# Designing a minibinder for the molybdopterin synthase sulfur carrier subunit

The target is the molybdopterin synthase sulfur carrier subunit from Endopterygota.

Target sequence: MMDGESRDSLVKILFFAKARELSGLKESRAKLPANISYQSLLDTIIEKFGLESIRDSVILSLNEEYLAANGTLNLSDQDEIAVIPPLSGG

Starting binder: SAMEDFINELFREYGAPDTEALRDLLRAVWRESETEREARRNVRRVMKVAAPRIAELEREYGIRFGGAAQ

Structure prediction before any mutation:
């Protein structure tokens, strides 16, 4: 098994508010391809943690920085992704 | 309260639109945290991400409502 060379990274996932309620978790870890598109990252998190109901409005951050919905990411084992529920009450 | 005072401070610091929806989100994050130190860290973390997201959404909606923006 190859260790960390553009393969998988084990990243920490943090859940807040509604995302914490839906996932039932305060935090978790997910094995993700180290090089991953934003869309694939989102799809993986939504599916793995049961977040379909907030898919269209959920906010992701990487290491406390907002992730715009574009491009590709380079993840490492020390990375932290926060899942923040939608800002609108409707 | 310490929670409301800190949230008010963050709105001043980050300049995000002061909406009830964002306040409710920040309150929920504060209340679910185990300690006040953790609450302050988590609420700041959420505001730090939410502010640029709101700005992006406002630009996007303006573009769609007013046609293509340049």
């Amino acid at each position: 098994m190859m260790d960390g060379e553009s393969r998988d990274s084990l990243v920490k996932i943090l859940f807040f508010a509604k995302a914490r309620e839906l996932s039932g978790l305060k935090e978790s870890r997910a094995k993700l391809p180290a090089n991953i598109s934003y869309q694939s990252l989102l799809d993986t998190i939504i599916e793995k943690f049961g977040l379909e109901s907030i898919r269209d409005s959920v906010i992701l951050s990487l290491n406390e920085e907002y992730l715009a919905a574009n491009g590709t990411l380079n993840l490492s084992d020390q990375d932290e992704i926060a899942v923040i529920p939608p800002l609108s009450g409707g | 309260s310490a929670m409301e005072d800190f949230i008010n401070e963050l709105f001043r610091e980050y300049g995000a639109p002061d909406t009830e929806a964002l306040r409710d989100l920040l309150r929920a994050v504060w209340r679910e945290s185990e300690t006040e130190r953790e609450a302050r860290r988590n609420v700041r973390r959420v505001m730090k991400v939410a502010a640029p997201r709101i700005a992006e959404l406002e630009r996007e909606y303006g573009i769609r409502f007013g046609g293509a923006a340049q």

All structures and binding outcomes here are computed predictions, not experimental measurements.

## The target's tail

What happens with A21D, at a binder alanine that rests against target Ser88?

The calculation favors it, making this the best design so far. Binder Asp21 still touches the same serine, so the contacts do not explain the gain, though a short polar side chain may suit this spot.

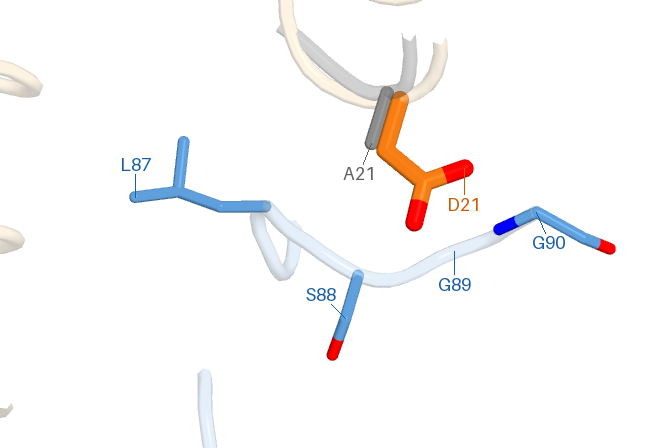
A21D, with the old side chain gray, the new one orange, and target Leu87 to Gly90 blue. Throughout, dashed lines are the polar contacts of just the one model drawn; only those that persist from model to model count as bonds in the text.

## Around target Phe16 and Arg20

Binder Glu32 touches target Phe16, hydrogen-bonds to Ala17's backbone and forms a salt bridge with Arg20, while binder Arg53 meets target Ile59 and Tyr66. How does E32W/R53Y fare?

It scores far below the best design so far. Binder Trp32 touches target Arg20 and Glu21 without the old polar bonds, and binder Tyr53 lacks arginine's hydrogen bond to target Tyr66. Either loss could matter.

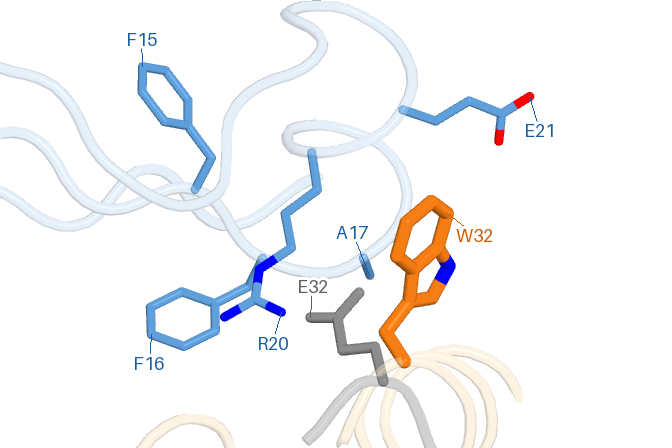
E32W beside target Phe16, Ala17, Arg20 and Glu21.

What about E32Y/N42F, which puts aromatic rings at two binder positions touching target Phe16?

This variant is strongly disfavored. It cannot be placed reliably on the target, so its contacts are unknown. Losing the glutamate's bonds or crowding the site could be responsible.

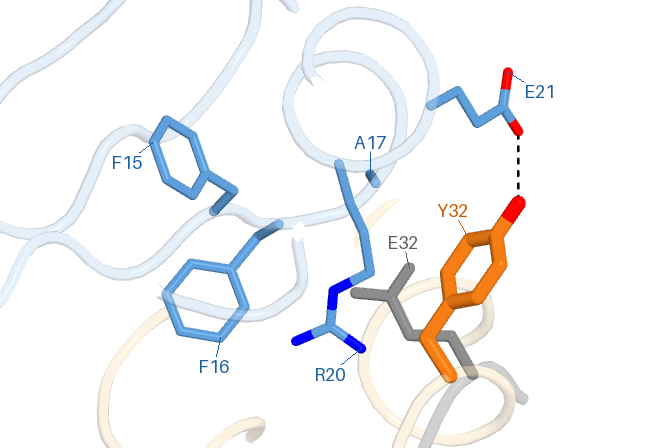
E32Y with target Phe16, Ala17 and Arg20.

Binder Ala28 only grazes target Ala17. What does A28E do?

It scores about level and is not kept. Binder Glu28 reaches target Ala17 more fully but lies near the negative target Glu21, so repulsion may cancel the added contact.

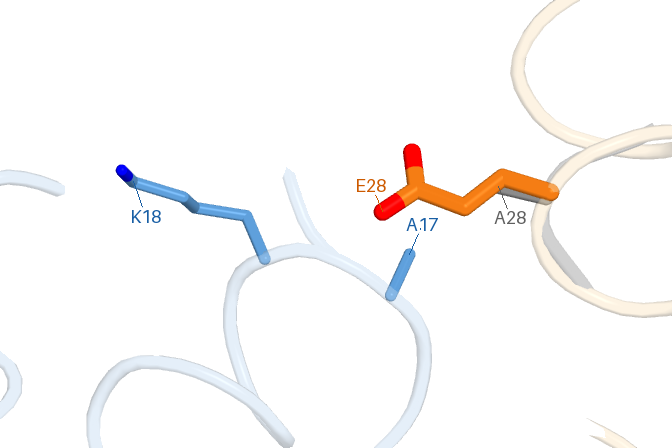
A28E near target Ala17 and Lys18.

## The tail and the central surface

How does G15K/D21E compare, given that binder Gly15 has no lasting target contact and binder Asp21 touches target Ser88?

It scores below the best design so far. Binder Lys15 finds no steady partner, and Glu21 keeps the serine contact. The contacts leave the decline unexplained.

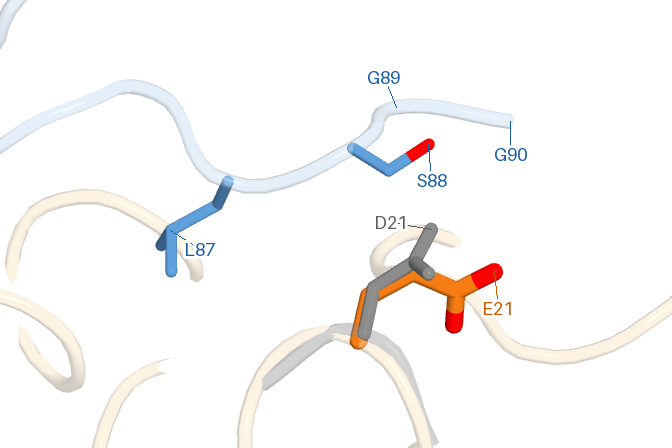
D21E alongside target Leu87 to Gly90.

On the binder's third helix, Arg45 touches target Phe16 and pairs with Glu64, while binder Val49 meets target Ser61, Tyr66 and Ile84. What follows from R45L/V49I?

The pair is favored, and both edits carry forward. Binder Leu45 keeps both neighbors without the salt bridge, and Ile49 additionally reaches target Glu64 and Glu65. Binder Lys48 gains a hydrogen bond to target Glu64's backbone and a salt bridge with Glu65. Fuller packing and these bonds probably outweigh the lost charge pair.

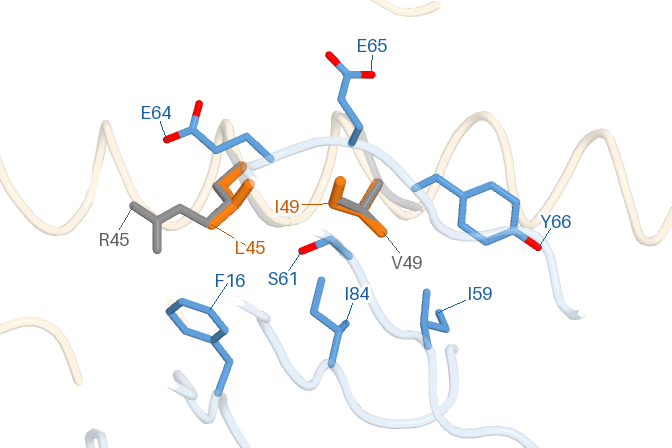
R45L/V49I among target Phe16, Ser61, Glu64, Tyr66 and Ile84.

Binder Asp21 touches target Ser88, and binder Leu22 just reaches target Leu87. Where does D21A/L22F land?

It falls below the best design so far. Binder Phe22 settles against target Leu87, but binder Ala21 hardly meets the tail, and binder Arg41 loses its salt bridge with target Glu64. The ring's contact may not repay these losses.

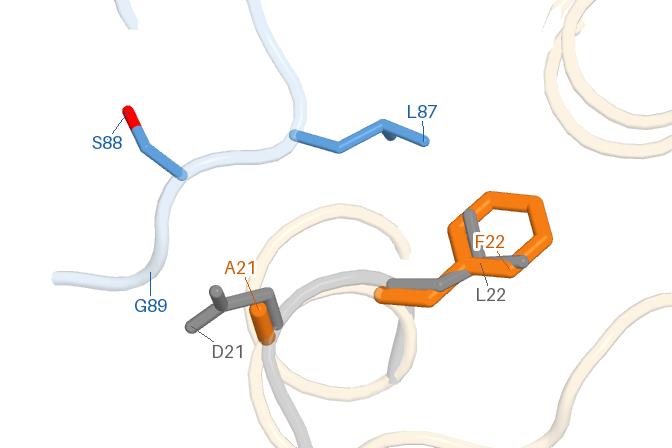
D21A/L22F next to target Leu87, Ser88 and Gly89.

What comes of V46Y/R53L, where binder Val46 sits against target Phe16 and Ile84, and binder Arg53 against target Ile59 and Tyr66?

The calculation heavily disfavors it and finds no dependable arrangement of the complex. Tyrosine may be too large for the valine's space, though neither edit is tested alone.

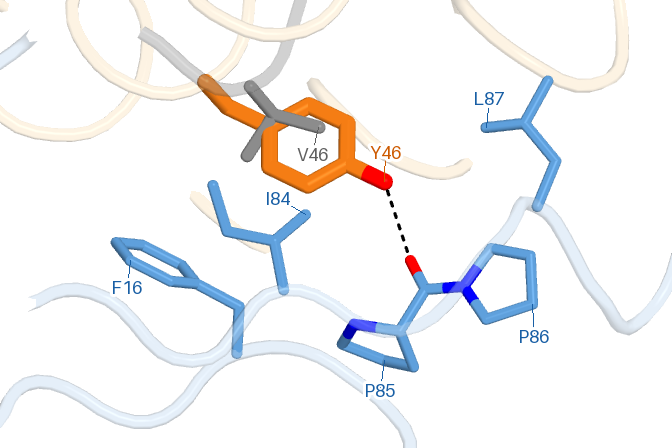
V46Y with target Phe16 and Ile84 to Leu87.

What if D21Y/E32W replaces the binder's acidic side chains at target Ser88 and Arg20 with rings?

The variant scores far below the best design so far, with a placement too uncertain to read. Losing binder Glu32's polar bonds is again a plausible cause, but Tyr21 may contribute.

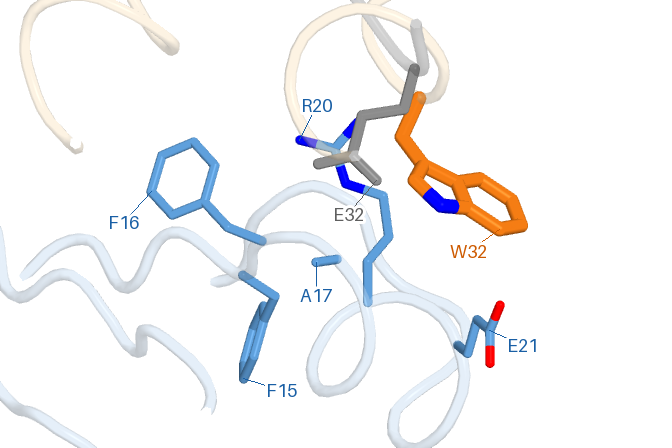
E32W near target Phe16, Ala17 and Arg20.

## From target Leu87 to the Glu64–Tyr66 loop

Binder Ala50 makes only glancing contact with target Leu87. How does A50Y fare?

The result is roughly a tie, and the edit is set aside. Binder Tyr50 meets target Ile59, Ile84 and Leu87 and hydrogen-bonds to the backbones of Pro85 and Leu87. Losses elsewhere may offset this: binder Arg41's salt bridge with target Glu64, and binder Pro52's contact and Glu56's hydrogen bond with target Tyr66.

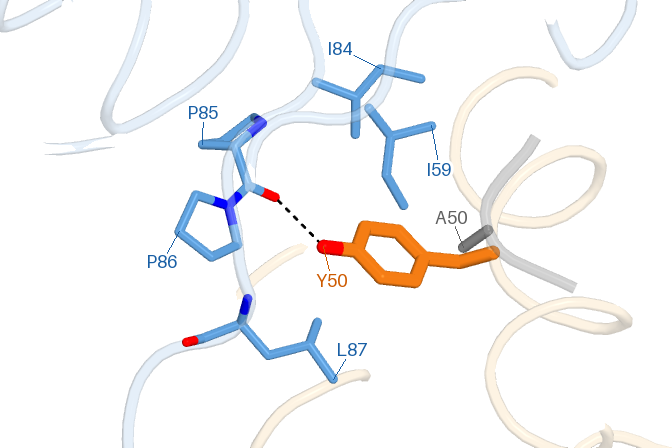
A50Y among target Ile59, Ile84, Pro85 and Leu87.

Binder Lys48 bonds to target Glu64's backbone and pairs with Glu65, while binder Glu56 hydrogen-bonds to target Tyr66. What does K48Y/E56L do?

It is disfavored. Binder Tyr48 hydrogen-bonds to target Glu65 but offers no opposite charge, and binder Leu56 makes no steady contact. This polar loop seems better served by the original charged side chains.

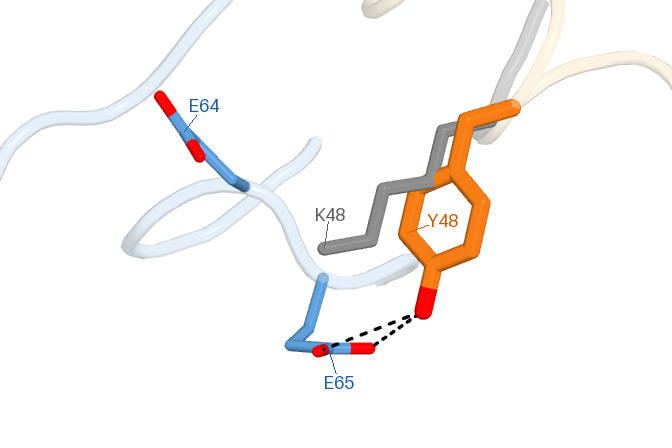
K48Y beside target Glu64 and Glu65.

How does V46I/I54W turn out, enlarging binder Val46 at target Phe16 and Ile84, and binder Ile54 at target Leu87?

It scores below the best design so far. Binder Ile46 gains no partners, Trp54 has no consistent contact, and binder Pro52 and Glu56 lose packing against target Tyr66. The extra bulk may disturb how the helix sits.

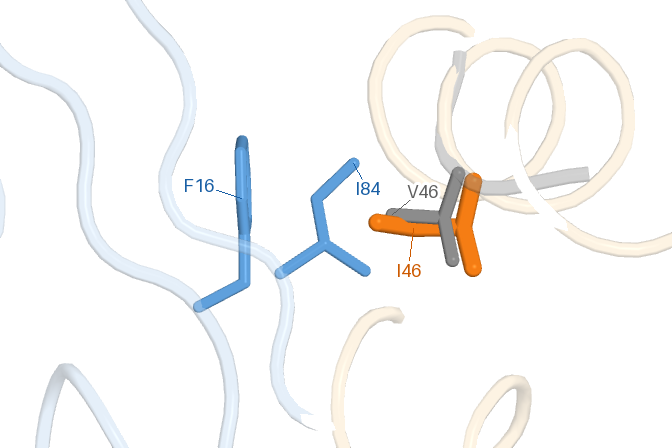
V46I by target Phe16 and Ile84.

Binder Leu45 touches target Phe16 and Glu64, and binder Ile49 spans target Ser61, Glu64 to Tyr66, and Ile84. What happens with L45N/I49V?

The calculation strongly disfavors it. Binder Asn45 loses target Phe16, binder Val49 falls short of both target glutamates, and binder Lys48 loses its hydrogen bond to the target backbone. This supports the idea that nonpolar bulk matters across this pair.

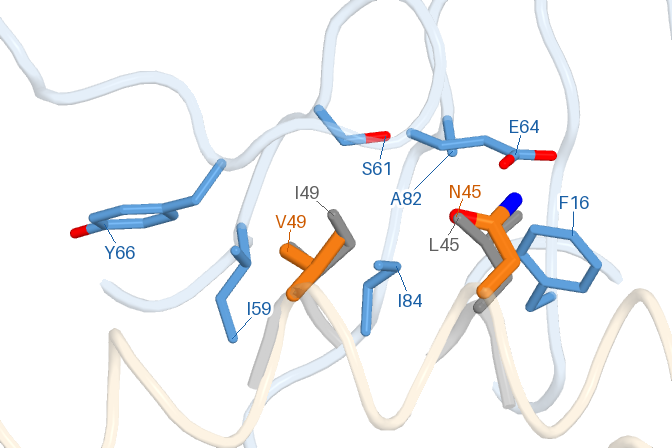
L45N/I49V with target Phe16, Ser61, Glu64, Tyr66 and Ile84.

What about E34Q/K48R, at two binder residues that form salt bridges with target Lys26 and Glu65, respectively?

It scores below the best design so far. Binder Gln34 only brushes target Lys26, and binder Arg48 keeps the bond to target Glu64's backbone but not the bridge to Glu65. The lost charge pairs are a likely reason.

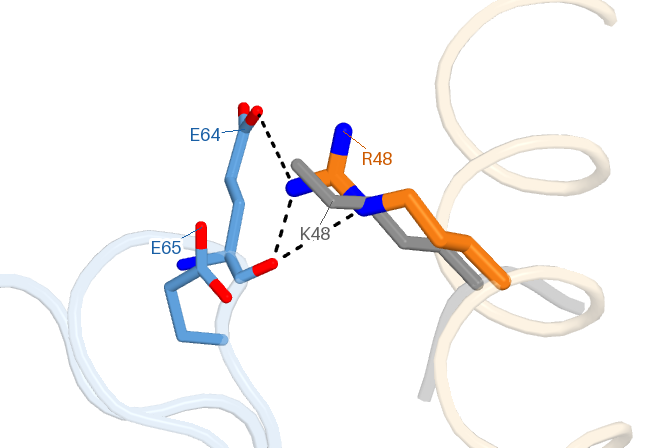
K48R next to target Glu64 and Glu65.

Binder Ala50 skims target Leu87, and binder Pro52 lies against target Tyr66. How does A50Y/P52A compare?

It scores above the best design so far and takes its place. Binder Tyr50 contacts target Ile59, Ile84 and Leu87 and hydrogen-bonds to Pro85's backbone, while binder Ala52 stays against target Tyr66. Since A50Y alone ties, P52A makes the difference in this setting. Proline strains helices, so removing it may let the helix seat the tyrosine without giving up other contacts.

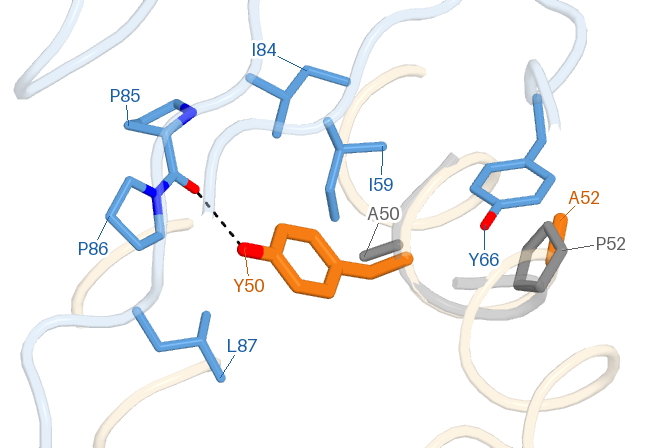
A50Y/P52A among target Ile59, Tyr66, Ile84, Pro85 and Leu87.

## Both sides of target Phe16

What results from E32W/I49S, changing the binder glutamate at target Ala17 and Arg20 and the binder isoleucine at target Ser61, Glu65, Tyr66 and Ile84?

It is disfavored by a wide margin. Binder Trp32 touches target Phe16, Arg20 and Lys26 without polar bonds, and binder Ser49 scarcely reaches the target. Both patches probably suffer.

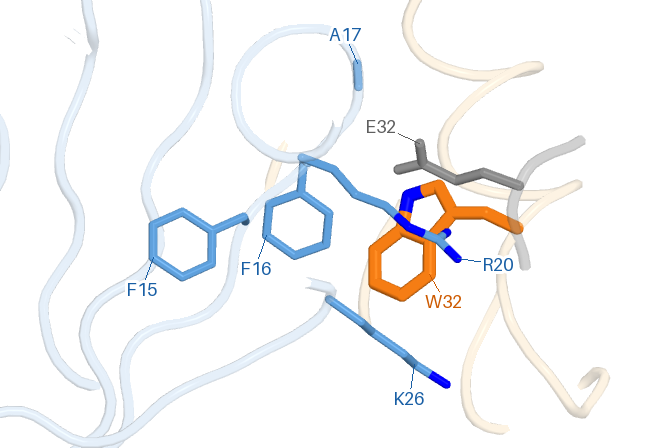
E32W alongside target Phe16, Arg20 and Lys26.

Binder Glu34 now only grazes target Lys26, while binder Leu45 meets target Phe16 and Glu64. Where does E34W/L45N land?

It scores below the best design so far. Binder Trp34 lies against target Lys26, but binder Asn45 again loses target Phe16. A polar amide is probably a poorer partner for that ring than leucine.

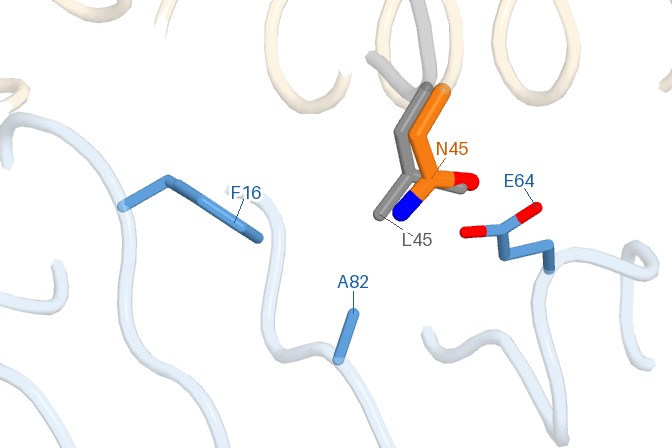
L45N near target Phe16, Glu64 and Ala82.

What does I49F/Y50I do, with binder Ile49 against the target's Tyr66 loop and binder Tyr50 reaching from target Ile59 to Leu87?

The calculation disfavors it. Binder Phe49 adds target Glu64, but binder Ile50 loses target Ile59 and the Pro85 hydrogen bond. Binder Lys48's salt bridge also goes, as does the packing of binder Arg53 and Glu56 against target Tyr66. The ring may disturb its neighbors, and isoleucine has no hydroxyl to offer.

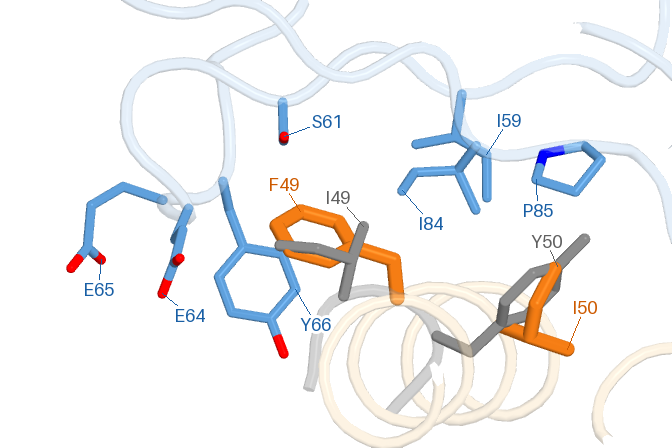
I49F/Y50I with target Ile59, Glu64, Tyr66, Ile84 and Pro85.

How does E32R/E34G fare, reversing the binder charge at target Arg20 and removing the side chain that brushes target Lys26?

It scores far below the best design so far. Binder Arg32 pairs with target Glu21 but gives up target Phe16, the Ala17 hydrogen bond and the Arg20 salt bridge. Binder Gly34 has no steady contact. The new charge pair apparently cannot replace the glutamate's network.

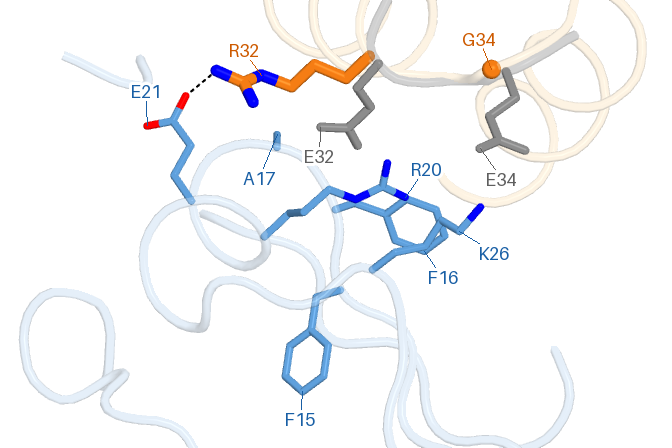
E32R/E34G beside target Ala17, Arg20, Glu21 and Lys26.

## The whole interface

The best design overall carries D21 in place of alanine along with four third-helix edits, in full A21D/R45L/V49I/A50Y/P52A. It scores far above the start, with a confidently predicted interface.

Final binder: SAMEDFINELFREYGAPDTEDLRDLLRAVWRESETEREARRNVRLVMKIYAARIAELEREYGIRFGGAAQ

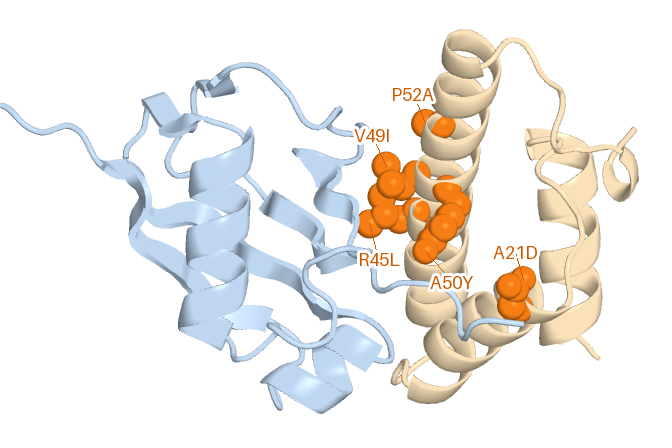
The final complex, with the target pale blue, the binder pale orange and changed side chains as orange spheres.

The predictions favor a nonpolar center: binder Val29, Leu45 and Val46 around target Phe16, binder Ile49 against target Tyr66 and Ile84, and binder Leu25 along the tail. Binder Tyr50 adds packing and a hydrogen bond to the target backbone, and is favored when paired with Ala52.

Around that center, they favor specific polar side chains: binder Glu32 for target Ala17 and Arg20, binder Lys48 for target Glu64 and Glu65, binder Arg53 and Glu56 by target Tyr66, and binder Asp21 near the tail.

They argue most consistently against replacing binder Glu32, since every such variant scores far lower. Asparagine at binder position 45, smaller residues at 49 and larger ones at 46 or 54 also appear only in disfavored edits. All of these come paired with a second edit, so the blame on any single position remains an inference.